Student: What is the target, and where does the binder sit on it?

Tutor: The target is a bacterial holo-[acyl-carrier-protein] synthase, the enzyme that attaches the phosphopantetheine arm to acyl carrier protein. The modelled site lies mostly on beta strands, with a few loop residues, and mixes hydrophobic and polar side chains.

Student: The target sequence is: MAMKFIGIGNDIVEIERISKAIGKNGFKERVFTSKEIAQIQEKGDKAESYAGRFSAKEAISKALGTGVRGFNLVDIEILNNSLGKPEVTLKGNLENKNDRFIVDISISHCKEYATAVAIIMEREVK

The binder is a nanobody, and it starts as: EVQLVESGGGLVQPGRSLTLSCAASGFISSALFIGWYRQAPGKQRELVAAIVRGYTYYADSVKGRFTISRDNAKNSIYLQMNSLRPEDTALYYCALLMRSSSAYFSSFKWYWGQGTQVTVSS

Structure prediction before any mutation:
């Protein structure tokens, strides 16, 4: 199965920085959708969960490169499915790409850092 | 730690075929990205073909002529190159993106081979 390669991105972030940022007015809601926040809260509201999704959104942004602009991190929704695997939905200013792009991510963390990689492919339109 | 060794390059006439092989010292079934890159003198390194999960990618310049494949049991990656052109002359190398762990943190690491030269001469 052949597809167009859009890009690959990687990001690393200090969990403490995200922990402080989500405590500031409006940051959490500007970066994360209500569904993301609800899912993270259900699983214990842990800072590493926010940091993991943040790093994944930054990695996706990098993978989109210079050809896609005018979007916010909240336009990238990352929810775990019933098996715990993160799945990406493109919303808002990115919604027109949701049917065309396949976004594959992998998230990891340790005590101090969260990191993610994102790979984006595009289906050929028919 | 994964090491990659490419083979199968050489000097070939236009219109002929070559098969490149890449032997990995680790399991490639866990790789997040498997690809062949090439770099011609004076040019930037470019992605030629890749496998990401069950999907494949080909650069427009090689689409229909090149085929990437993998054999997980042999930890090997292949590039079948048909209808070769002088513009395909380059150093070809395989690459893997894999999860890498340390006592400090988990991260993602690129592994690159040293490359195999393909020269298409008219």

How should I read the results?

Tutor: Every structure and binding effect here is a computed prediction, and none is an experimental measurement. Numbering runs sequentially along each chain, with no antibody scheme. Each variant is made from the best design so far, the current lead, and compared with it.

Student: What does F33V do in the binder's CDR1 loop?

Tutor: This variant is expected to be a weaker binder, so the starting design stays. Neither can be placed reliably on the target, which leaves no contacts to compare. Valine offers much less hydrophobic surface than phenylalanine, and that may be the cost.

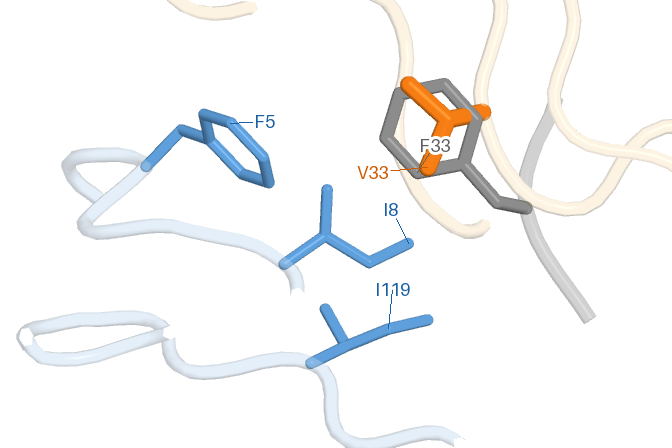
F33V is shown with the old side chain in gray, the new one in orange, and target F5, I8 and I119 in blue. Here and below, any dashes link polar atoms that lie close in one sampled model; a bond that most other predictions lack is treated as absent in the text.

Student: What about Y55D in CDR2?

Tutor: It is predicted to be damaging and is set aside. A large aromatic side chain becomes a short, negatively charged one, but the binding geometry is uncertain both before and after, so contacts cannot explain the result.

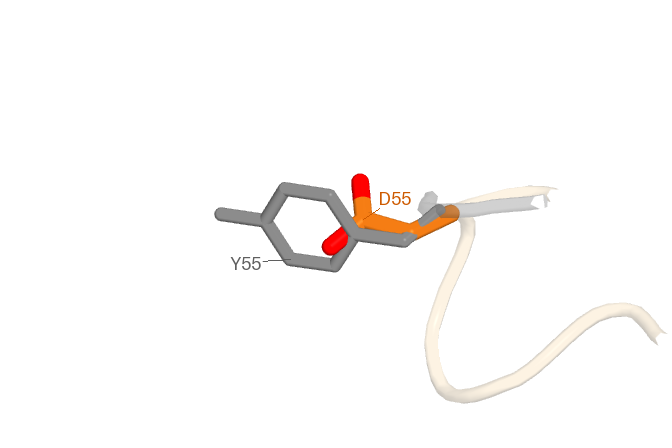
Y55D is shown with the old binder laid onto the new pose.

Student: And F108Y in CDR3?

Tutor: A weaker binder is expected, and phenylalanine stays. Again, neither complex is modelled with confidence. Tyrosine adds only a hydroxyl, which can be costly to bury without a partner, though that is just a possible reason here.

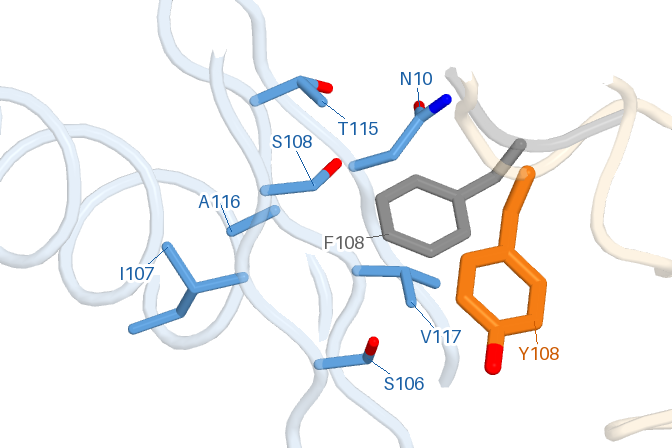
F108Y is shown with target N10, S106, I107, S108, T115, A116 and V117.

Student: How does S106P in the binder's CDR3 fare?

Tutor: The change is predicted to be advantageous, and this variant becomes the current lead. With serine, the binder has no dependable placement. With proline it has one, in which the ring rests against target S108, H109, C110 and T115. Proline restricts the backbone, so it may hold the loop in a suitable shape while supplying a compact surface for packing.

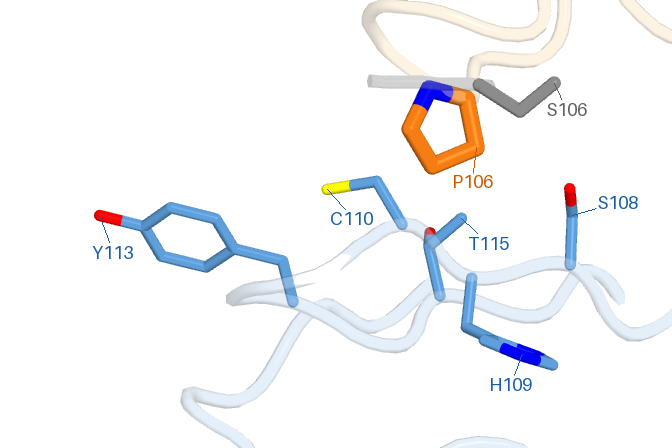
S106P is shown with target S108, H109, C110, Y113 and T115.

Student: With that proline in place, what does L97R in CDR3 do?

Tutor: It is predicted to be severely damaging, so leucine is retained. Binder L97 only grazes target V117 and I119, yet with arginine the binder no longer settles into a reliable position. Those neighbors are hydrophobic, and probably make a poor setting for a long, charged side chain.

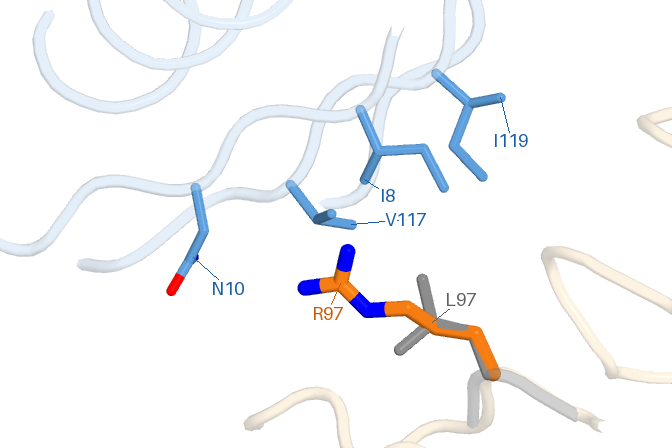
L97R is shown laid onto the earlier design's pose, with target I8, N10, V117 and I119.

Student: What happens with P106V in CDR3?

Tutor: The variant is expected to be a much weaker binder and is dropped. Proline lies against target S108, H109, C110 and T115, whereas valine leaves the binding geometry uncertain. Both are nonpolar and similar in size, which suggests that the ring itself matters.

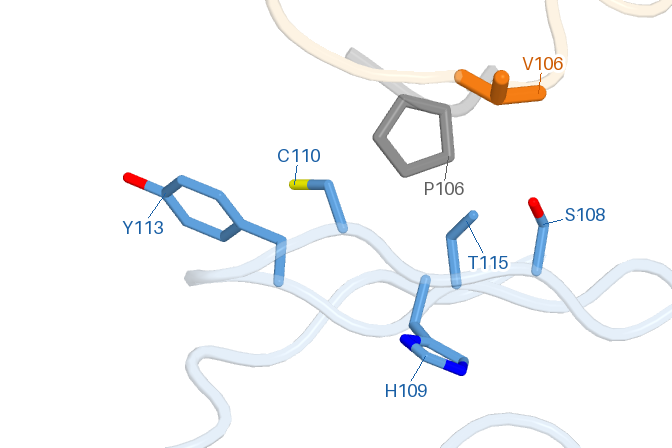
P106V is shown with target S108, H109, C110, Y113 and T115.

Student: How about L32W in CDR1?

Tutor: That is predicted to be highly damaging, and the current lead stands. Binder L32 sits against target S106, while the tryptophan variant has no convincing placement. The bulky double ring may not fit so close to the target's strand.

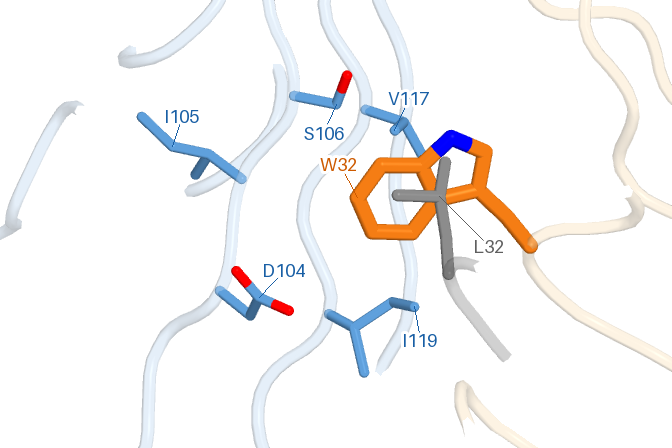
L32W is shown with target D104, I105, S106, V117 and I119.

Student: What does R99K do in CDR3?

Tutor: This variant is expected to be a stronger binder, so R99K joins S106P in the current lead. Arginine forms hydrogen bonds with target S106 and S108 and with the backbone of I107. Lysine keeps the positive charge but only brushes those residues, so the contacts do not explain the gain. More hydrogen bonds need not mean a better design.

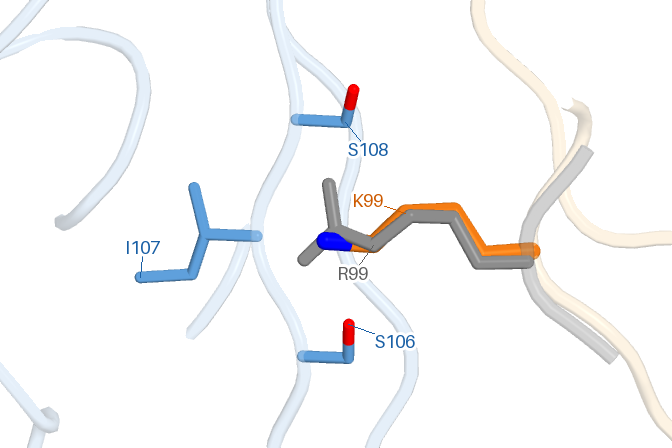
R99K is shown with target S106, I107 and S108.

Student: And Y57R in CDR2?

Tutor: A far weaker binder is expected, so tyrosine stays. Its ring lies against target K4, F5 and M121, and with arginine the complex becomes uncertain. A plausible reading is that the change removes aromatic packing while bringing a positive charge toward the target's lysine.

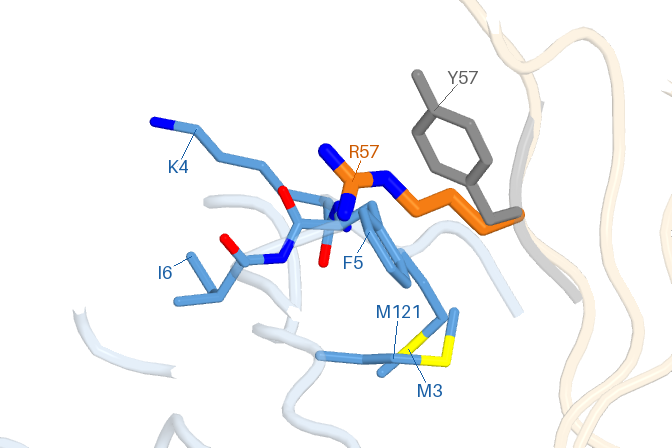
Y57R is shown laid onto the earlier design's pose, with target M3, K4, F5, I6 and M121.

Student: How does P106V fare now that the binder carries K99?

Tutor: It is predicted to be very damaging and is not kept. This time the variant can be placed on the target, which allows a direct comparison. Proline meets target S108, H109 and C110, but valine reaches only S108. Its branched side chain seems unable to follow that stretch as the ring does.

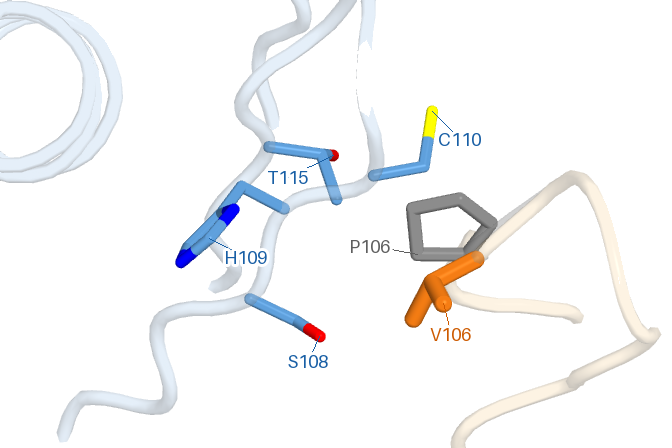
P106V is shown with target S108, H109, C110 and T115.

Student: What about Y104G in CDR3?

Tutor: The change is predicted to be tolerated, with no clear gain or loss, and the current lead keeps its tyrosine. Binder Y104 only skims target C110, and glycine makes no lasting contact. The ring appears to contribute little to this interface.

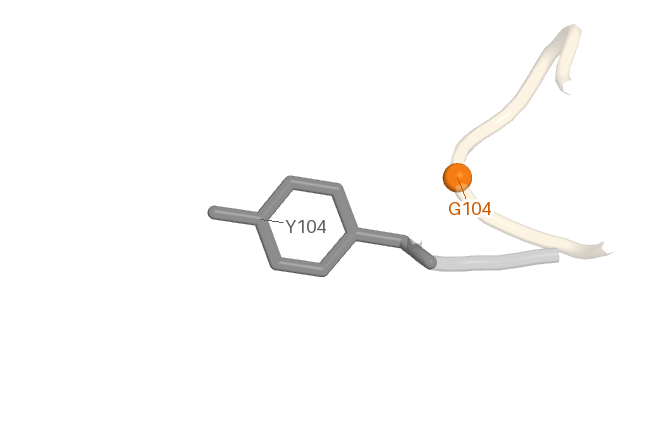
Y104G is shown in close-up.

Student: And P106G in the same loop?

Tutor: This variant is expected to be a much weaker binder, so proline remains. Its packing against target S108, H109 and C110 gives way to a complex with no trustworthy arrangement. Glycine has no side chain to pack and frees the backbone, so the result fits the idea that this position needs proline's shape and rigidity.

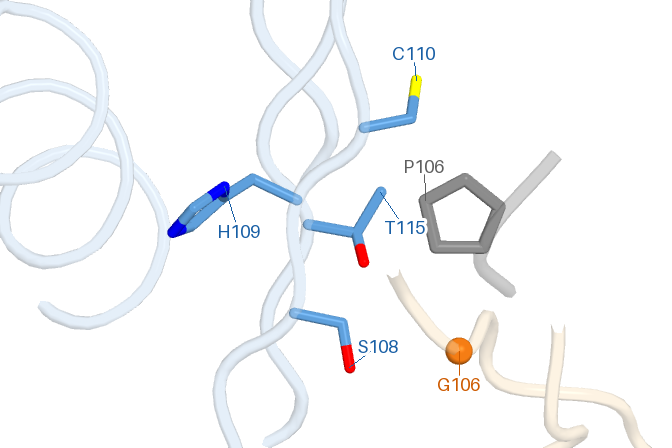
P106G is shown with target S108, H109, C110 and T115.

Student: What happens with G54E in CDR2?

Tutor: It is predicted to be advantageous, and the current lead now carries S106P, R99K and G54E. Neither glycine nor glutamate touches the target consistently, so direct contacts give no explanation. An effect on loop shape or overall charge is possible, but remains a guess.

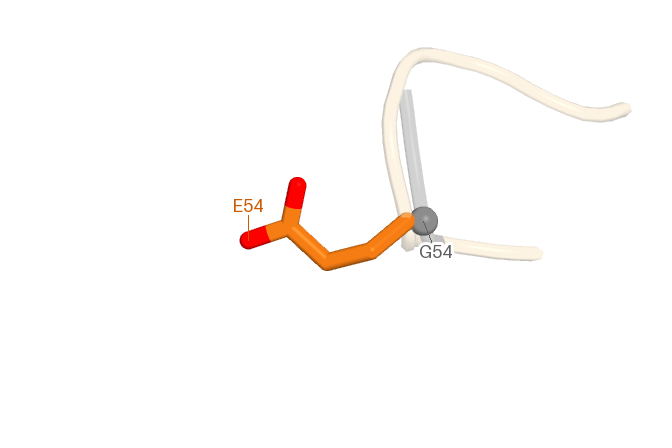
G54E is shown in close-up.

Student: How about R53W, next to it in CDR2?

Tutor: A much weaker binder is expected, and the variant is discarded. Binder R53 leans on target D104 and forms a salt bridge with it, whereas the tryptophan variant cannot be positioned reliably. A rigid, uncharged ring probably suits this acidic spot less well than a flexible, positive side chain.

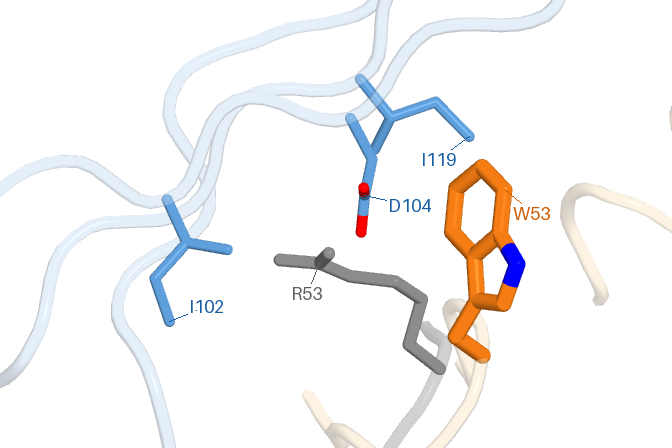
R53W is shown with target I102, D104 and I119.

Student: What does P106V do with E54 also in the binder?

Tutor: It is predicted to be damaging, though less severely than in the earlier backgrounds, and proline is kept. Proline contacts target S108, H109, C110 and T115, while valine retains only S108. A hydrogen bond from binder K99 to target S106, present in the current lead, also disappears, so the disturbance may spread along the loop.

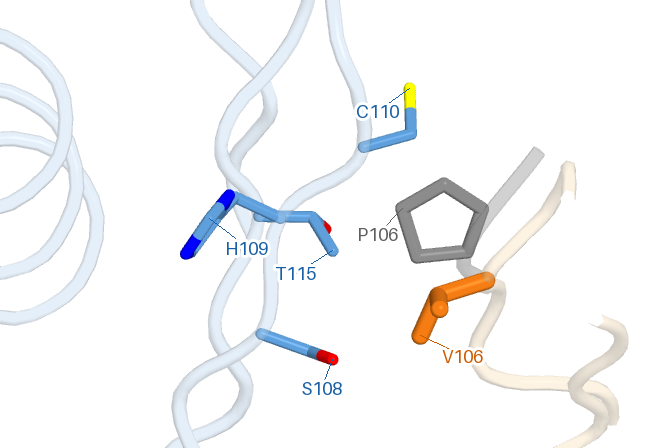
P106V is shown with target S108, H109, C110 and T115.

Student: And F33W in CDR1?

Tutor: This variant is expected to be a far weaker binder, so phenylalanine stays. Both rings press against target F5, I8 and I119, and the contact partners alone do not explain the loss. Since valine also fares worse in the starting design, this hydrophobic patch may prefer the size and shape of phenylalanine.

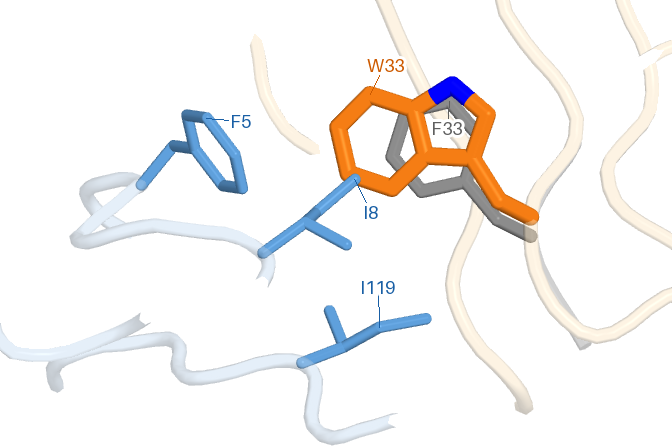
F33W is shown with target F5, I8 and I119.

Student: How does R53K in CDR2 fare?

Tutor: It is predicted to be tolerated, coming out about level, so the current lead keeps arginine. Lysine still rests against target D104, but loses the salt bridge and sits near the like charge of target K85. The hydrogen bond from binder K99 to target S106 goes too. Neither interaction seems essential, so tryptophan's poor showing here may owe more to its bulk or lack of charge than to that particular salt bridge.

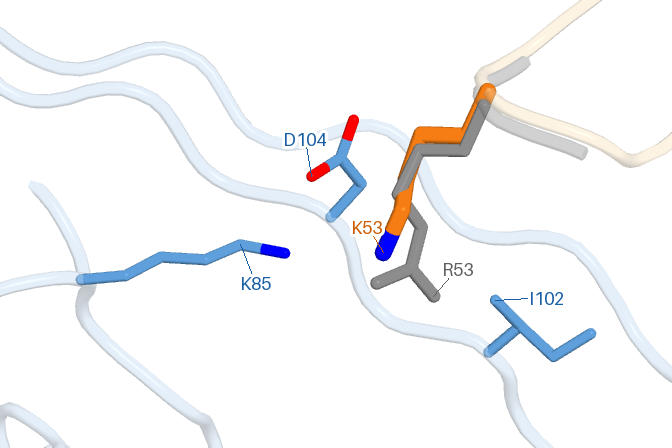
R53K is shown with target K85, I102 and D104.

Student: Which design is best overall?

Tutor: The one carrying G54E, R99K and S106P. It is expected to be a much stronger binder than the start, although confidence in its predicted interface is only moderate.

Its sequence is: EVQLVESGGGLVQPGRSLTLSCAASGFISSALFIGWYRQAPGKQRELVAAIVREYTYYADSVKGRFTISRDNAKNSIYLQMNSLRPEDTALYYCALLMKSSSAYFPSFKWYWGQGTQVTVSS

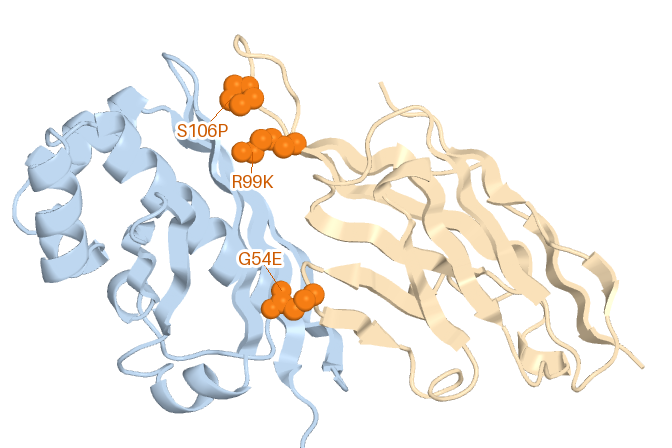
The whole final complex is shown with the target in pale blue, the binder in pale orange, and the side chains that differ from the start as orange spheres.

Student: So what does this target want from a binder?

Tutor: The predictions favor well-fitted hydrophobic and aromatic side chains across its strands. In the best design, binder F33 covers target F5, I8 and I119, and binder F108 lies on target S106, T115, A116 and V117. Binder Y55 meets target M1, M3, I102 and M121, while binder Y57 meets target K4 and F5. Binder L32 and L97 both do better as leucine than as the replacements tried. Binder L47, V52, F105 and W110 add packing, and framework K63 forms a salt bridge with target E124, but no variant tests those positions.

In CDR3, the predictions favor proline at binder position 106 over serine, valine or glycine, and lysine over arginine at 99, while 104 can do without its ring. In CDR2, they favor a flexible, positive side chain at 53, beside target D104, and glutamate over glycine at 54, for reasons the contacts leave open.

They disfavor tryptophan at binder positions 32, 33 and 53, a small side chain like valine at 33, and an added hydroxyl at 108. They also argue against putting charge in place of the aromatic or hydrophobic side chains at 55, 57 and 97, and against giving up the proline at 106.